Mutations at the interface of a nanobody and a DUF1330 protein

The target was a DUF1330 domain-containing protein from leotiomyceta.

Target sequence: MAKWKHLLDNIPSDFPEDKPVFMLNLLQFYDQAQYPTGSKHSPCSGKEAWVVRYVTEFRRLATEAGGFELAYLGLPASKIVGEDGEKWDAVVLVKYTNIETFRKTLGSDDYAVTAAEHRDAALKDWKLIASTQVIIPE

Starting nanobody, numbered sequentially along the chain: QWQLVESGGGLVQAGGSLRLSCTASGFTVSTNTMGWYRQTAGNEREWVAFINDFGMILYADSVKGRFTISRDNAKNTVYLQMNSLKPEDTAVYYCAAYPPGESDKGHWGQGTPVTVSS

Predicted starting complex, target first:
Amino acid sequence: MAKWKHLLDNIPSDFPEDKPVFMLNLLQFYDQAQYPTGSKHSPCSGKEAWVVRYVTEFRRLATEAGGFELAYLGLPASKIVGEDGEKWDAVVLVKYTNIETFRKTLGSDDYAVTAAEHRDAALKDWKLIASTQVIIPE
Amino acid sequence: QWQLVESGGGLVQAGGSLRLSCTASGFTVSTNTMGWYRQTAGNEREWVAFINDFGMILYADSVKGRFTISRDNAKNTVYLQMNSLKPEDTAVYYCAAYPPGESDKGHWGQGTPVTVSS
Repeated sequence: MAKWKHLLDNIPSDFPEDKPVFMLNLLQFYDQAQYPTGSKHSPCSGKEAWVVRYVTEFRRLATEAGGFELAYLGLPASKIVGEDGEKWDAVVLVKYTNIETFRKTLGSDDYAVTAAEHRDAALKDWKLIASTQVIIPE
Repeated sequence: QWQLVESGGGLVQAGGSLRLSCTASGFTVSTNTMGWYRQTAGNEREWVAFINDFGMILYADSVKGRFTISRDNAKNTVYLQMNSLKPEDTAVYYCAAYPPGESDKGHWGQGTPVTVSS
């Protein structure tokens, strides 16, 4: 079962539907990936589980659902201001064609059985914030 | 069909450098996660470096600052530049590719042995 299985419920019903959506990801990796006992997946670090296993499945699924692009990647990352104990290893901004592309990607049965297990094994903590771009006049 | 051919291994003195190459055929390195692993006798393979199709690059702590992974898309080749080599870097080095749907199982080359003498 995915740790964040209800994440789609947090999308507001009035979120813009016809605009590109930017998903800001803050990621904290486990040192060793935390697969359930009895998992068929070989042991690996959290970073490997995310970079190799999750991203490979995610890219396939997001492309099939309507497309995405990497708008920003920051690694390493470090907390400058935040709560004690908070630690972020990477910052990723993913642009999806629209919010429906995001829903189709993360909400598919295929994602649940291929990608989500690797994500949950890789990430000790995760923040995900959706936004749409404000055009700044020149 | 997918093929990965490693080259560049050999015998080198501690403190020296080697550059490993991995040329791919049957797929494009720029659209796949590519990596280097190494294996010493009697041990499981350990990851060394990855580069994914987002351009994210990761290194094992034991090699960070000494090893550099890169790719040349025009030559369909991935490199591992190994500097400041230590005897504990002695291993067979494998290039790997990770296709969608098989992300926890890699396609591997035959390996190229590296020996670092003290």

Every structure and binding effect described here came from computation, and none was measured.

Trial 1. As for F54L+P99F, the binder ended up with better predicted binding than the starting design. In CDR2, Phe54 had rested against target Val55, Phe58, Phe68 and Leu70, and the smaller leucine kept only Val55 and Phe68. In CDR3, Pro99 had grazed target Thr56, while Phe99 also brushed Glu57. Binder Asn52 gained contact with target Val55, and framework Tyr37 lost its hydrogen bond to target Glu48. These contacts did not explain the gain, and neither mutation could be credited separately. The double mutant became the incumbent.

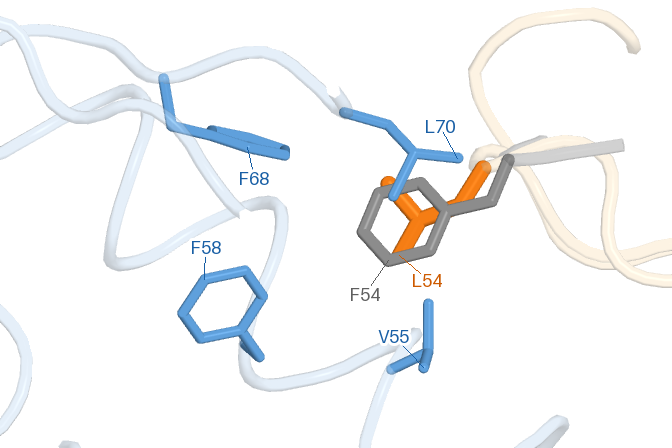
F54L, with the old side chain in gray, the new one in orange, and target Val55, Phe58, Phe68 and Leu70 in blue. Only one of the repeated predictions is pictured each time, with dashes for its possible hydrogen bonds; the text goes by what most predictions agree on, which may be fewer bonds.

Trial 2. Note on N52V+D53T+P100W: predicted binding went down sharply, and the incumbent stayed. Binder Asn52 had hydrogen-bonded to the backbone of target Val51, which a valine side chain cannot do. Val52 left Val51, kept Val55 and made a backbone hydrogen bond to target Arg59. Binder Thr53 touched Arg59 without the former salt bridge, and Trp100 kept the proline's contact with target Arg60 but not Thr56. Binder Leu54 lost its hydrophobic partners, while Trp47 and Met56 reached target Lys47 and Val55, respectively, suggesting a shifted pose.

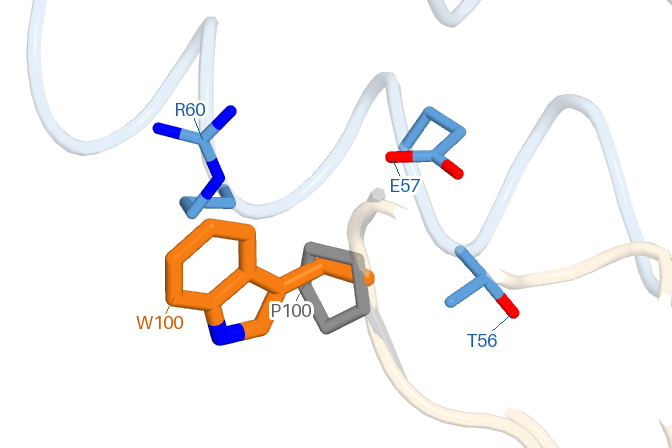
P100W beside target Thr56, Glu57 and Arg60.

Trial 3. For binding to the target, I57F+S103Q was predicted to be detrimental, and the pair was dropped. Binder Ile57 had only skimmed target Leu75, and Phe57 found no stable partner. In CDR3, Ser103 had nestled against target Arg53, Thr56 and Glu57, hydrogen-bonding to the Arg53 backbone and to Glu57. The longer glutamine bonded to target His118 instead and lost touch with Thr56. Disruption of this short-range polar network seemed the likelier cause.

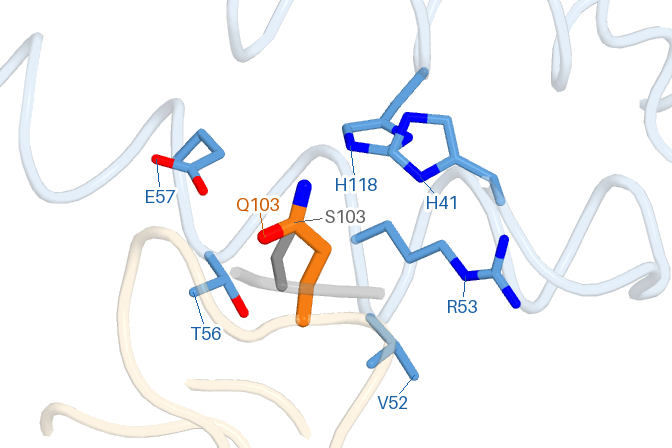
S103Q among target His41, Val52, Arg53, Thr56, Glu57 and His118.

Trial 4. Summary for S103G: a predicted setback, which left the incumbent in place. Glycine gave up the serine's hydrogen bonds and close packing, merely grazing target Glu57 and His118. The neighboring binder Asp104 exchanged its hydrogen bond to target His41 for bonds to Ser42 and a salt bridge with Arg53, evidently without making up the loss. This isolated change supported the value of serine, probably because its short hydroxyl side chain fitted closely against the target helix.

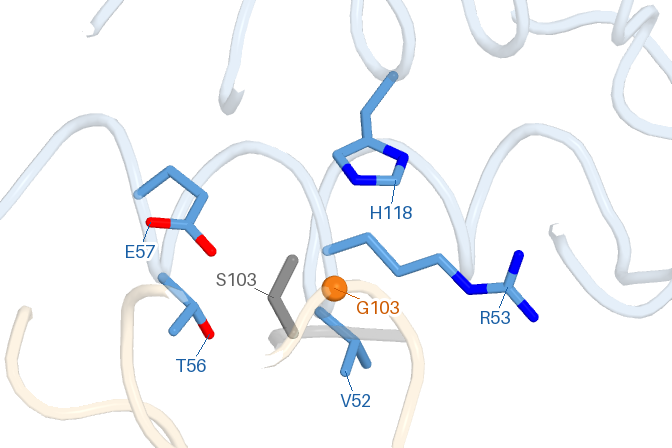
S103G with target Val52, Arg53, Thr56, Glu57 and His118.

Trial 5. As for L54P, the binder was predicted to bind about as well as before, and Leu54 was retained. Proline kept the contact with target Val55 and traded Phe68 for Leu70. This hydrophobic patch, where a helix meets a strand, appeared to accept either compact nonpolar side chain.

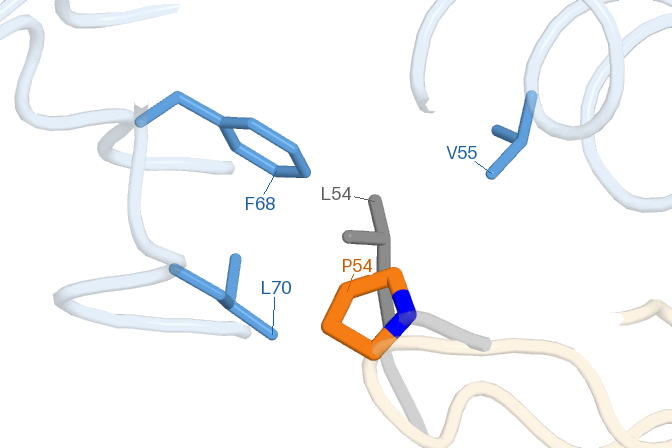
L54P beside target Val55, Phe68 and Leu70.

Trial 6. Note on F99L: computed binding went down, so Phe99 stayed. Both side chains made only glancing contact with target Thr56 and Glu57, and binder Tyr37 even regained its hydrogen bond to target Glu48. Direct contacts therefore did not account for the loss. The aromatic ring may have helped to shape CDR3, an indirect way for a residue to matter.

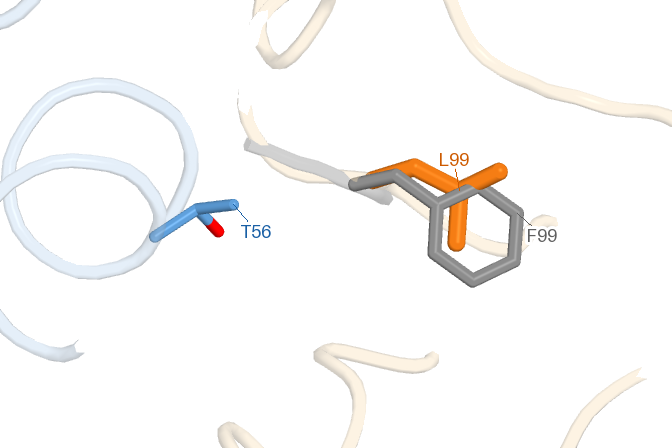
F99L near target Thr56.

Trial 7. For modelled binding to the target, F50W+F99T was detrimental, and neither mutation was kept. In CDR2, Trp50 lay against target Glu48 and Val52 just as Phe50 had, while Thr99 lost even the light contact of Phe99. Binder Tyr98 gained target Arg53 and Thr56. However, binder Asn52 left target Val55, Pro100 left target Arg60, and Ser103 lost its bond to the target Arg53 backbone. Given trial 6, removing Phe99 could have sufficed, so the effect of tryptophan remained unresolved.

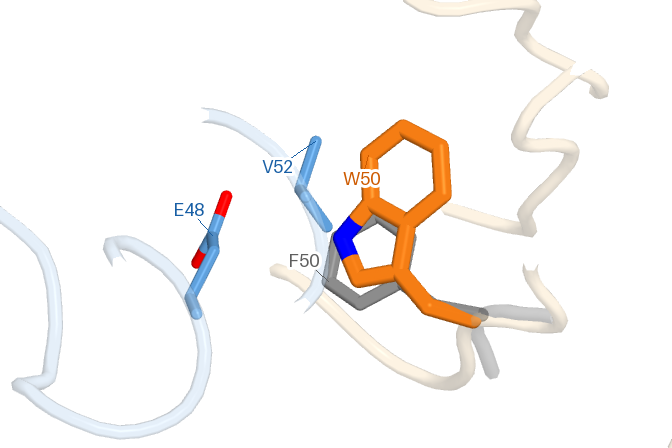
F50W beside target Glu48 and Val52.

Trial 8. Summary for M56Y: a setback in predicted binding, and the incumbent stood. Met56 in CDR2 had fitted against target Trp50, Val51 and Leu73. Tyrosine kept Val51 and Leu73 but exchanged Trp50 for Leu75, and binder Leu58 lost its own contact with Val51. The flexible methionine probably followed this nonpolar surface better than a rigid ring with a polar tip.

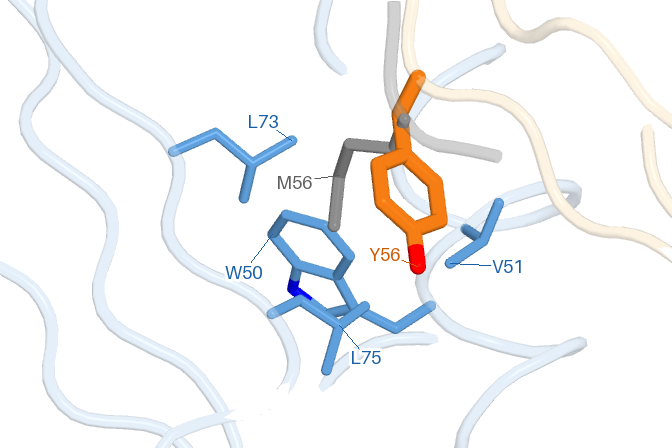
M56Y among target Trp50, Val51, Leu73 and Leu75.

Trial 9. As for T31Q+T33Q, the binder ended up binding worse in the prediction, and both CDR1 threonines were retained. Position 31 brushed target Arg59 before and after. Thr33 had touched target Val52 and hydrogen-bonded to Thr56, whereas Gln33 only leaned on Thr56. Binder Asn52 lost its hold on target Val51, and Phe50 moved from target Glu48 to Val51. New framework contacts, Tyr37 with target Glu48 and Trp47 with target Lys47, did not compensate. The longer side chain at 33 may have displaced its neighbors.

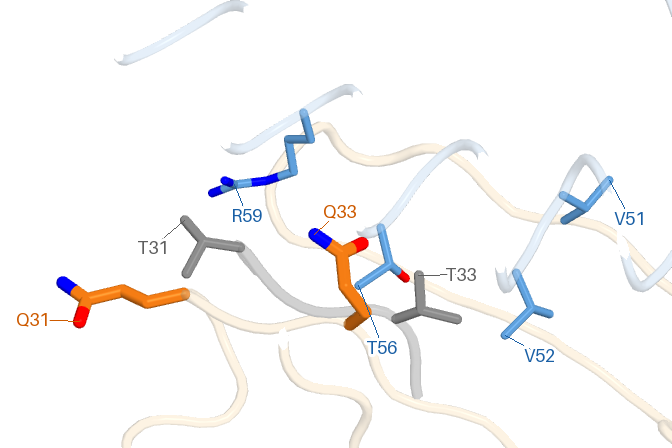
T33Q and T31Q with target Val51, Val52, Thr56 and Arg59.

Trial 10. Note on L58A+Y98N+P100G: predicted binding fell steeply, and the variant was discarded. In the incumbent, Leu58 had covered target Lys47 and Val51, Tyr98 had met target Val52, and Pro100 had rested on target Thr56 and Arg60. The variant could not be placed reliably on the target, so its contacts were unknown. Stripping nonpolar surface from both CDR2 and CDR3, while loosening the latter with glycine, was a plausible cause.

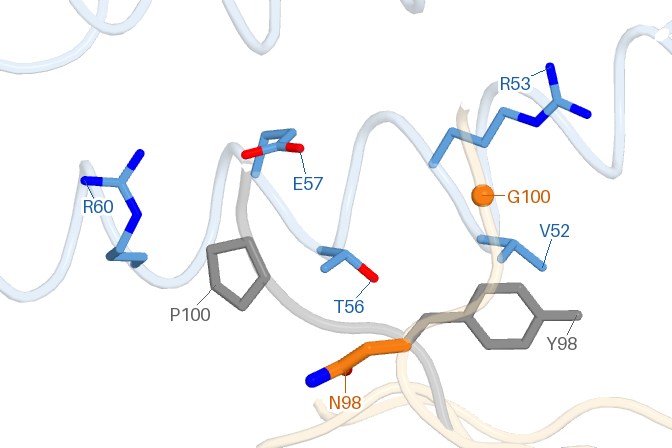
P100G and Y98N, with the variant laid onto the incumbent's pose, beside target Val52, Arg53, Thr56, Glu57 and Arg60.

Trial 11. For binding to the target, Y98I+S103Y+D104P was computed to be detrimental, and the incumbent remained. Binder Ile98 preserved the contact with target Val52. Tyr103 lay against target Val52, Arg53 and Thr56 but made none of the serine's hydrogen bonds. Pro104 touched target Ser42, where aspartate had bonded to His41 and contacted Arg53. Binder Trp47 gained target Glu48, while Asn52 lost its packing against target Val51 and Val55. Bulk apparently made a poor substitute for hydrogen bonding on this polar stretch.

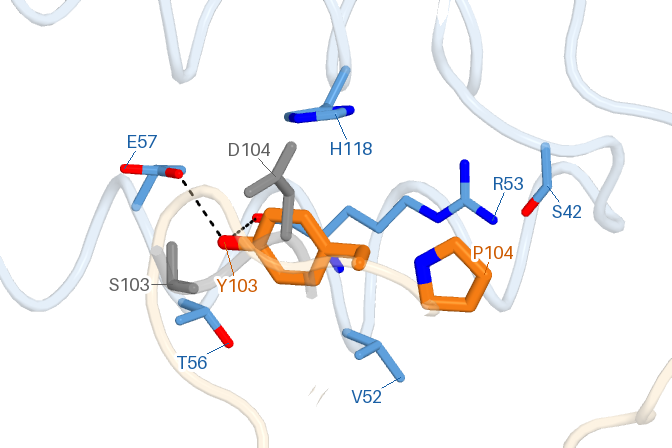
S103Y and D104P, with the old binder laid onto the new pose, beside target Ser42, Val52, Arg53, Thr56, Glu57 and His118.

Trial 12. Summary for T31K+N52L+M56I: a predicted setback, with nothing carried forward. Binder Lys31 lost the threonine's faint contact with target Arg59, perhaps through charge repulsion. Leu52 still touched target Val51 but lost the backbone hydrogen bond and the Val55 contact. Ile56 kept target Leu73 and exchanged Trp50 and Val51 for Leu70. Binder Thr33 disengaged from target Val52 and Thr56, and Leu54 from target Val55, although the Tyr37 bond to target Glu48 returned. No single mutation could be blamed.

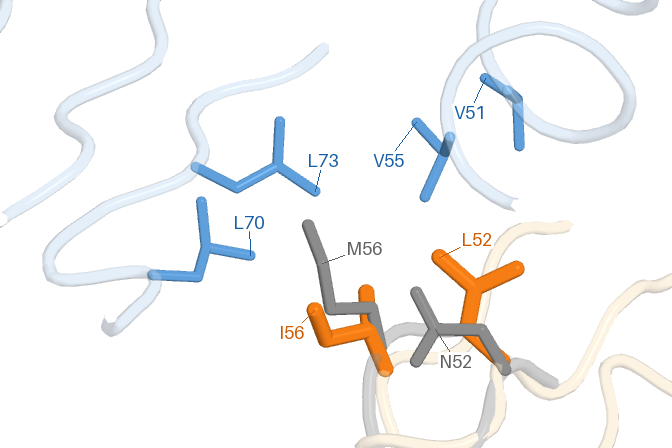
M56I and N52L, with the old binder laid onto the new pose, beside target Val51, Val55, Leu70 and Leu73.

Trial 13. As for D53T, the binder ended up with better predicted binding and became the incumbent. In CDR2, Thr53 stayed against target Arg59 but gave up the aspartate's salt bridge, so the contacts alone did not explain the gain. One possibility was that the bridge had not repaid the cost of removing water from a carboxylate. The same mutation had been part of trial 2, whose large loss now pointed to N52V, P100W or the combination.

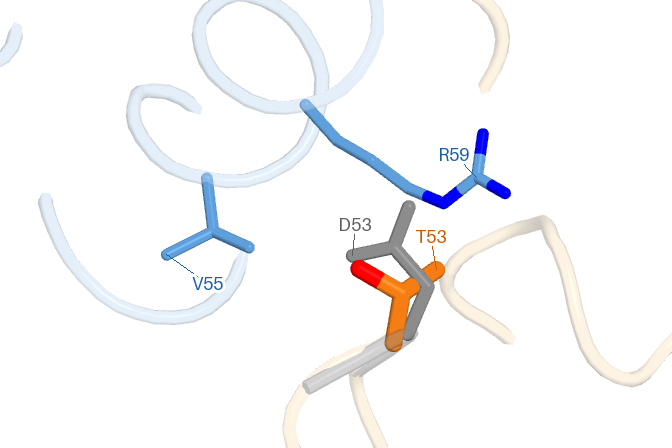
D53T beside target Val55 and Arg59.

Trial 14. Note on N52I+F99M: modelled binding dropped far below that of the incumbent, which was kept. Binder Ile52 touched target Val51 but lost the hydrogen bond to its backbone and the contact with Val55. Met99 grazed target Thr56 and Glu57 as phenylalanine had. Binder Thr31, Phe50 and Leu54 parted from target Arg59, Glu48 and Val55, respectively, while Tyr37 again bonded to Glu48. Valine, leucine and isoleucine at 52 had now all accompanied losses, suggesting that asparagine positioned CDR2, though none was tested alone.

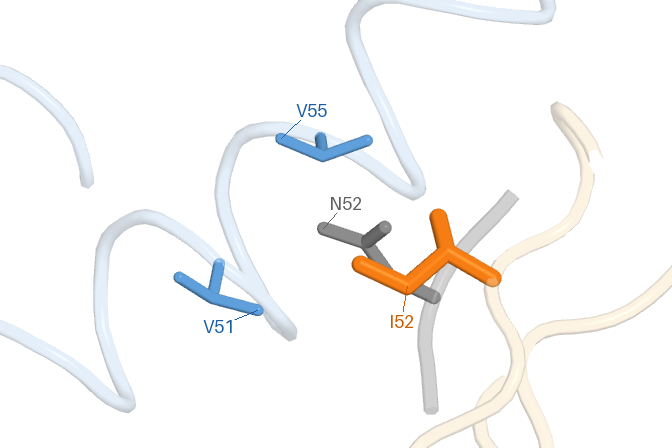
N52I beside target Val51 and Val55.

Trial 15. For binding to the target, T53S+E102D+G106P was predicted to be beneficial, and all three mutations entered the incumbent. Binder Ser53 kept the contact with target Arg59 and added a backbone hydrogen bond to it, perhaps because the smaller residue allowed a closer approach. In CDR3, Asp102 only skimmed target Glu57, as glutamate had, and position 106 had no lasting target contact before or after. Proline might have stiffened the loop, but the gain could not be divided among the mutations.

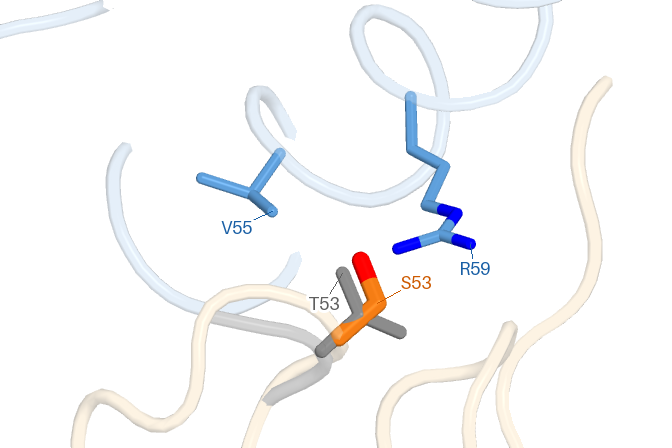
T53S beside target Val55 and Arg59.

Trial 16. Summary for T31D+I57T: a neutral change in predicted binding, and it was not adopted. Binder Asp31 formed a salt bridge with target Arg59, which threonine had simply rested against, and position 57 made no stable contact with either side chain. As at position 53, pairing a charge with Arg59 brought no evident advantage.

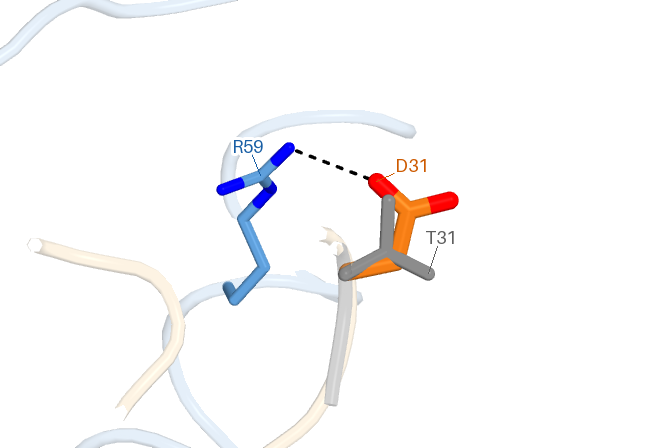
T31D beside target Arg59.

The best design was the incumbent from trial 15, which carried D53S+F54L+P99F+E102D+G106P relative to the start. It was predicted to bind far better than the starting nanobody, and its interface was modelled with confidence.

Final sequence: QWQLVESGGGLVQAGGSLRLSCTASGFTVSTNTMGWYRQTAGNEREWVAFINSLGMILYADSVKGRFTISRDNAKNTVYLQMNSLKPEDTAVYYCAAYFPGDSDKPHWGQGTPVTVSS

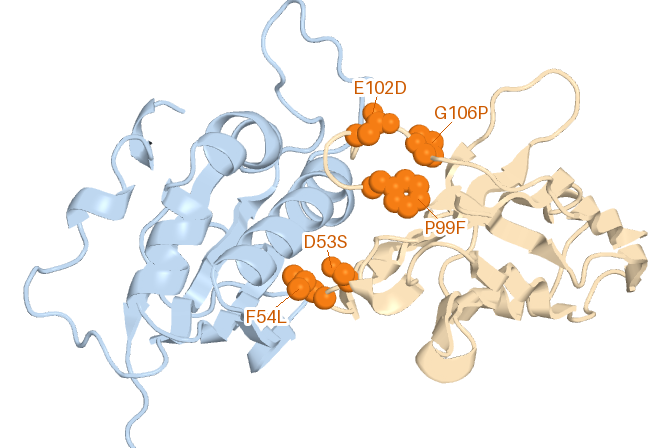
The whole final complex, with the target in pale blue, the binder in pale orange and the side chains that differ from the start as orange spheres.

The predictions favored a binder that followed the target's helical surface from Lys47 to Arg60 and covered the adjoining strand residues with nonpolar side chains. Binder Phe50 and Tyr98 met target Val52, Leu58 met target Lys47 and Val51, and Pro100 met target Thr56 and Arg60. A flexible Met56 suited target Trp50, Val51 and Leu73, while either leucine or proline at binder position 54 served beside target Val55.

Short polar side chains were favored for the hydrogen bonds. Binder Thr33 bonded to target Thr56, Asn52 to the target Val51 backbone, Ser103 to target Glu57, His118 and the Arg53 backbone, and Asp104 to target His41. Position 53 did best with a small, uncharged hydroxyl residue against target Arg59, and position 99 with phenylalanine despite its slight contact.

The predictions argued against glycine at binder position 103, tyrosine at 56 and leucine at 99. Less directly, through combined mutations, they disfavored long or bulky residues at 33 and 103, aliphatic residues at 52, and trimming 58, 98 and 100 together. Neither a salt bridge to target Arg59 nor a Tyr37 hydrogen bond to target Glu48 signaled better predicted binding.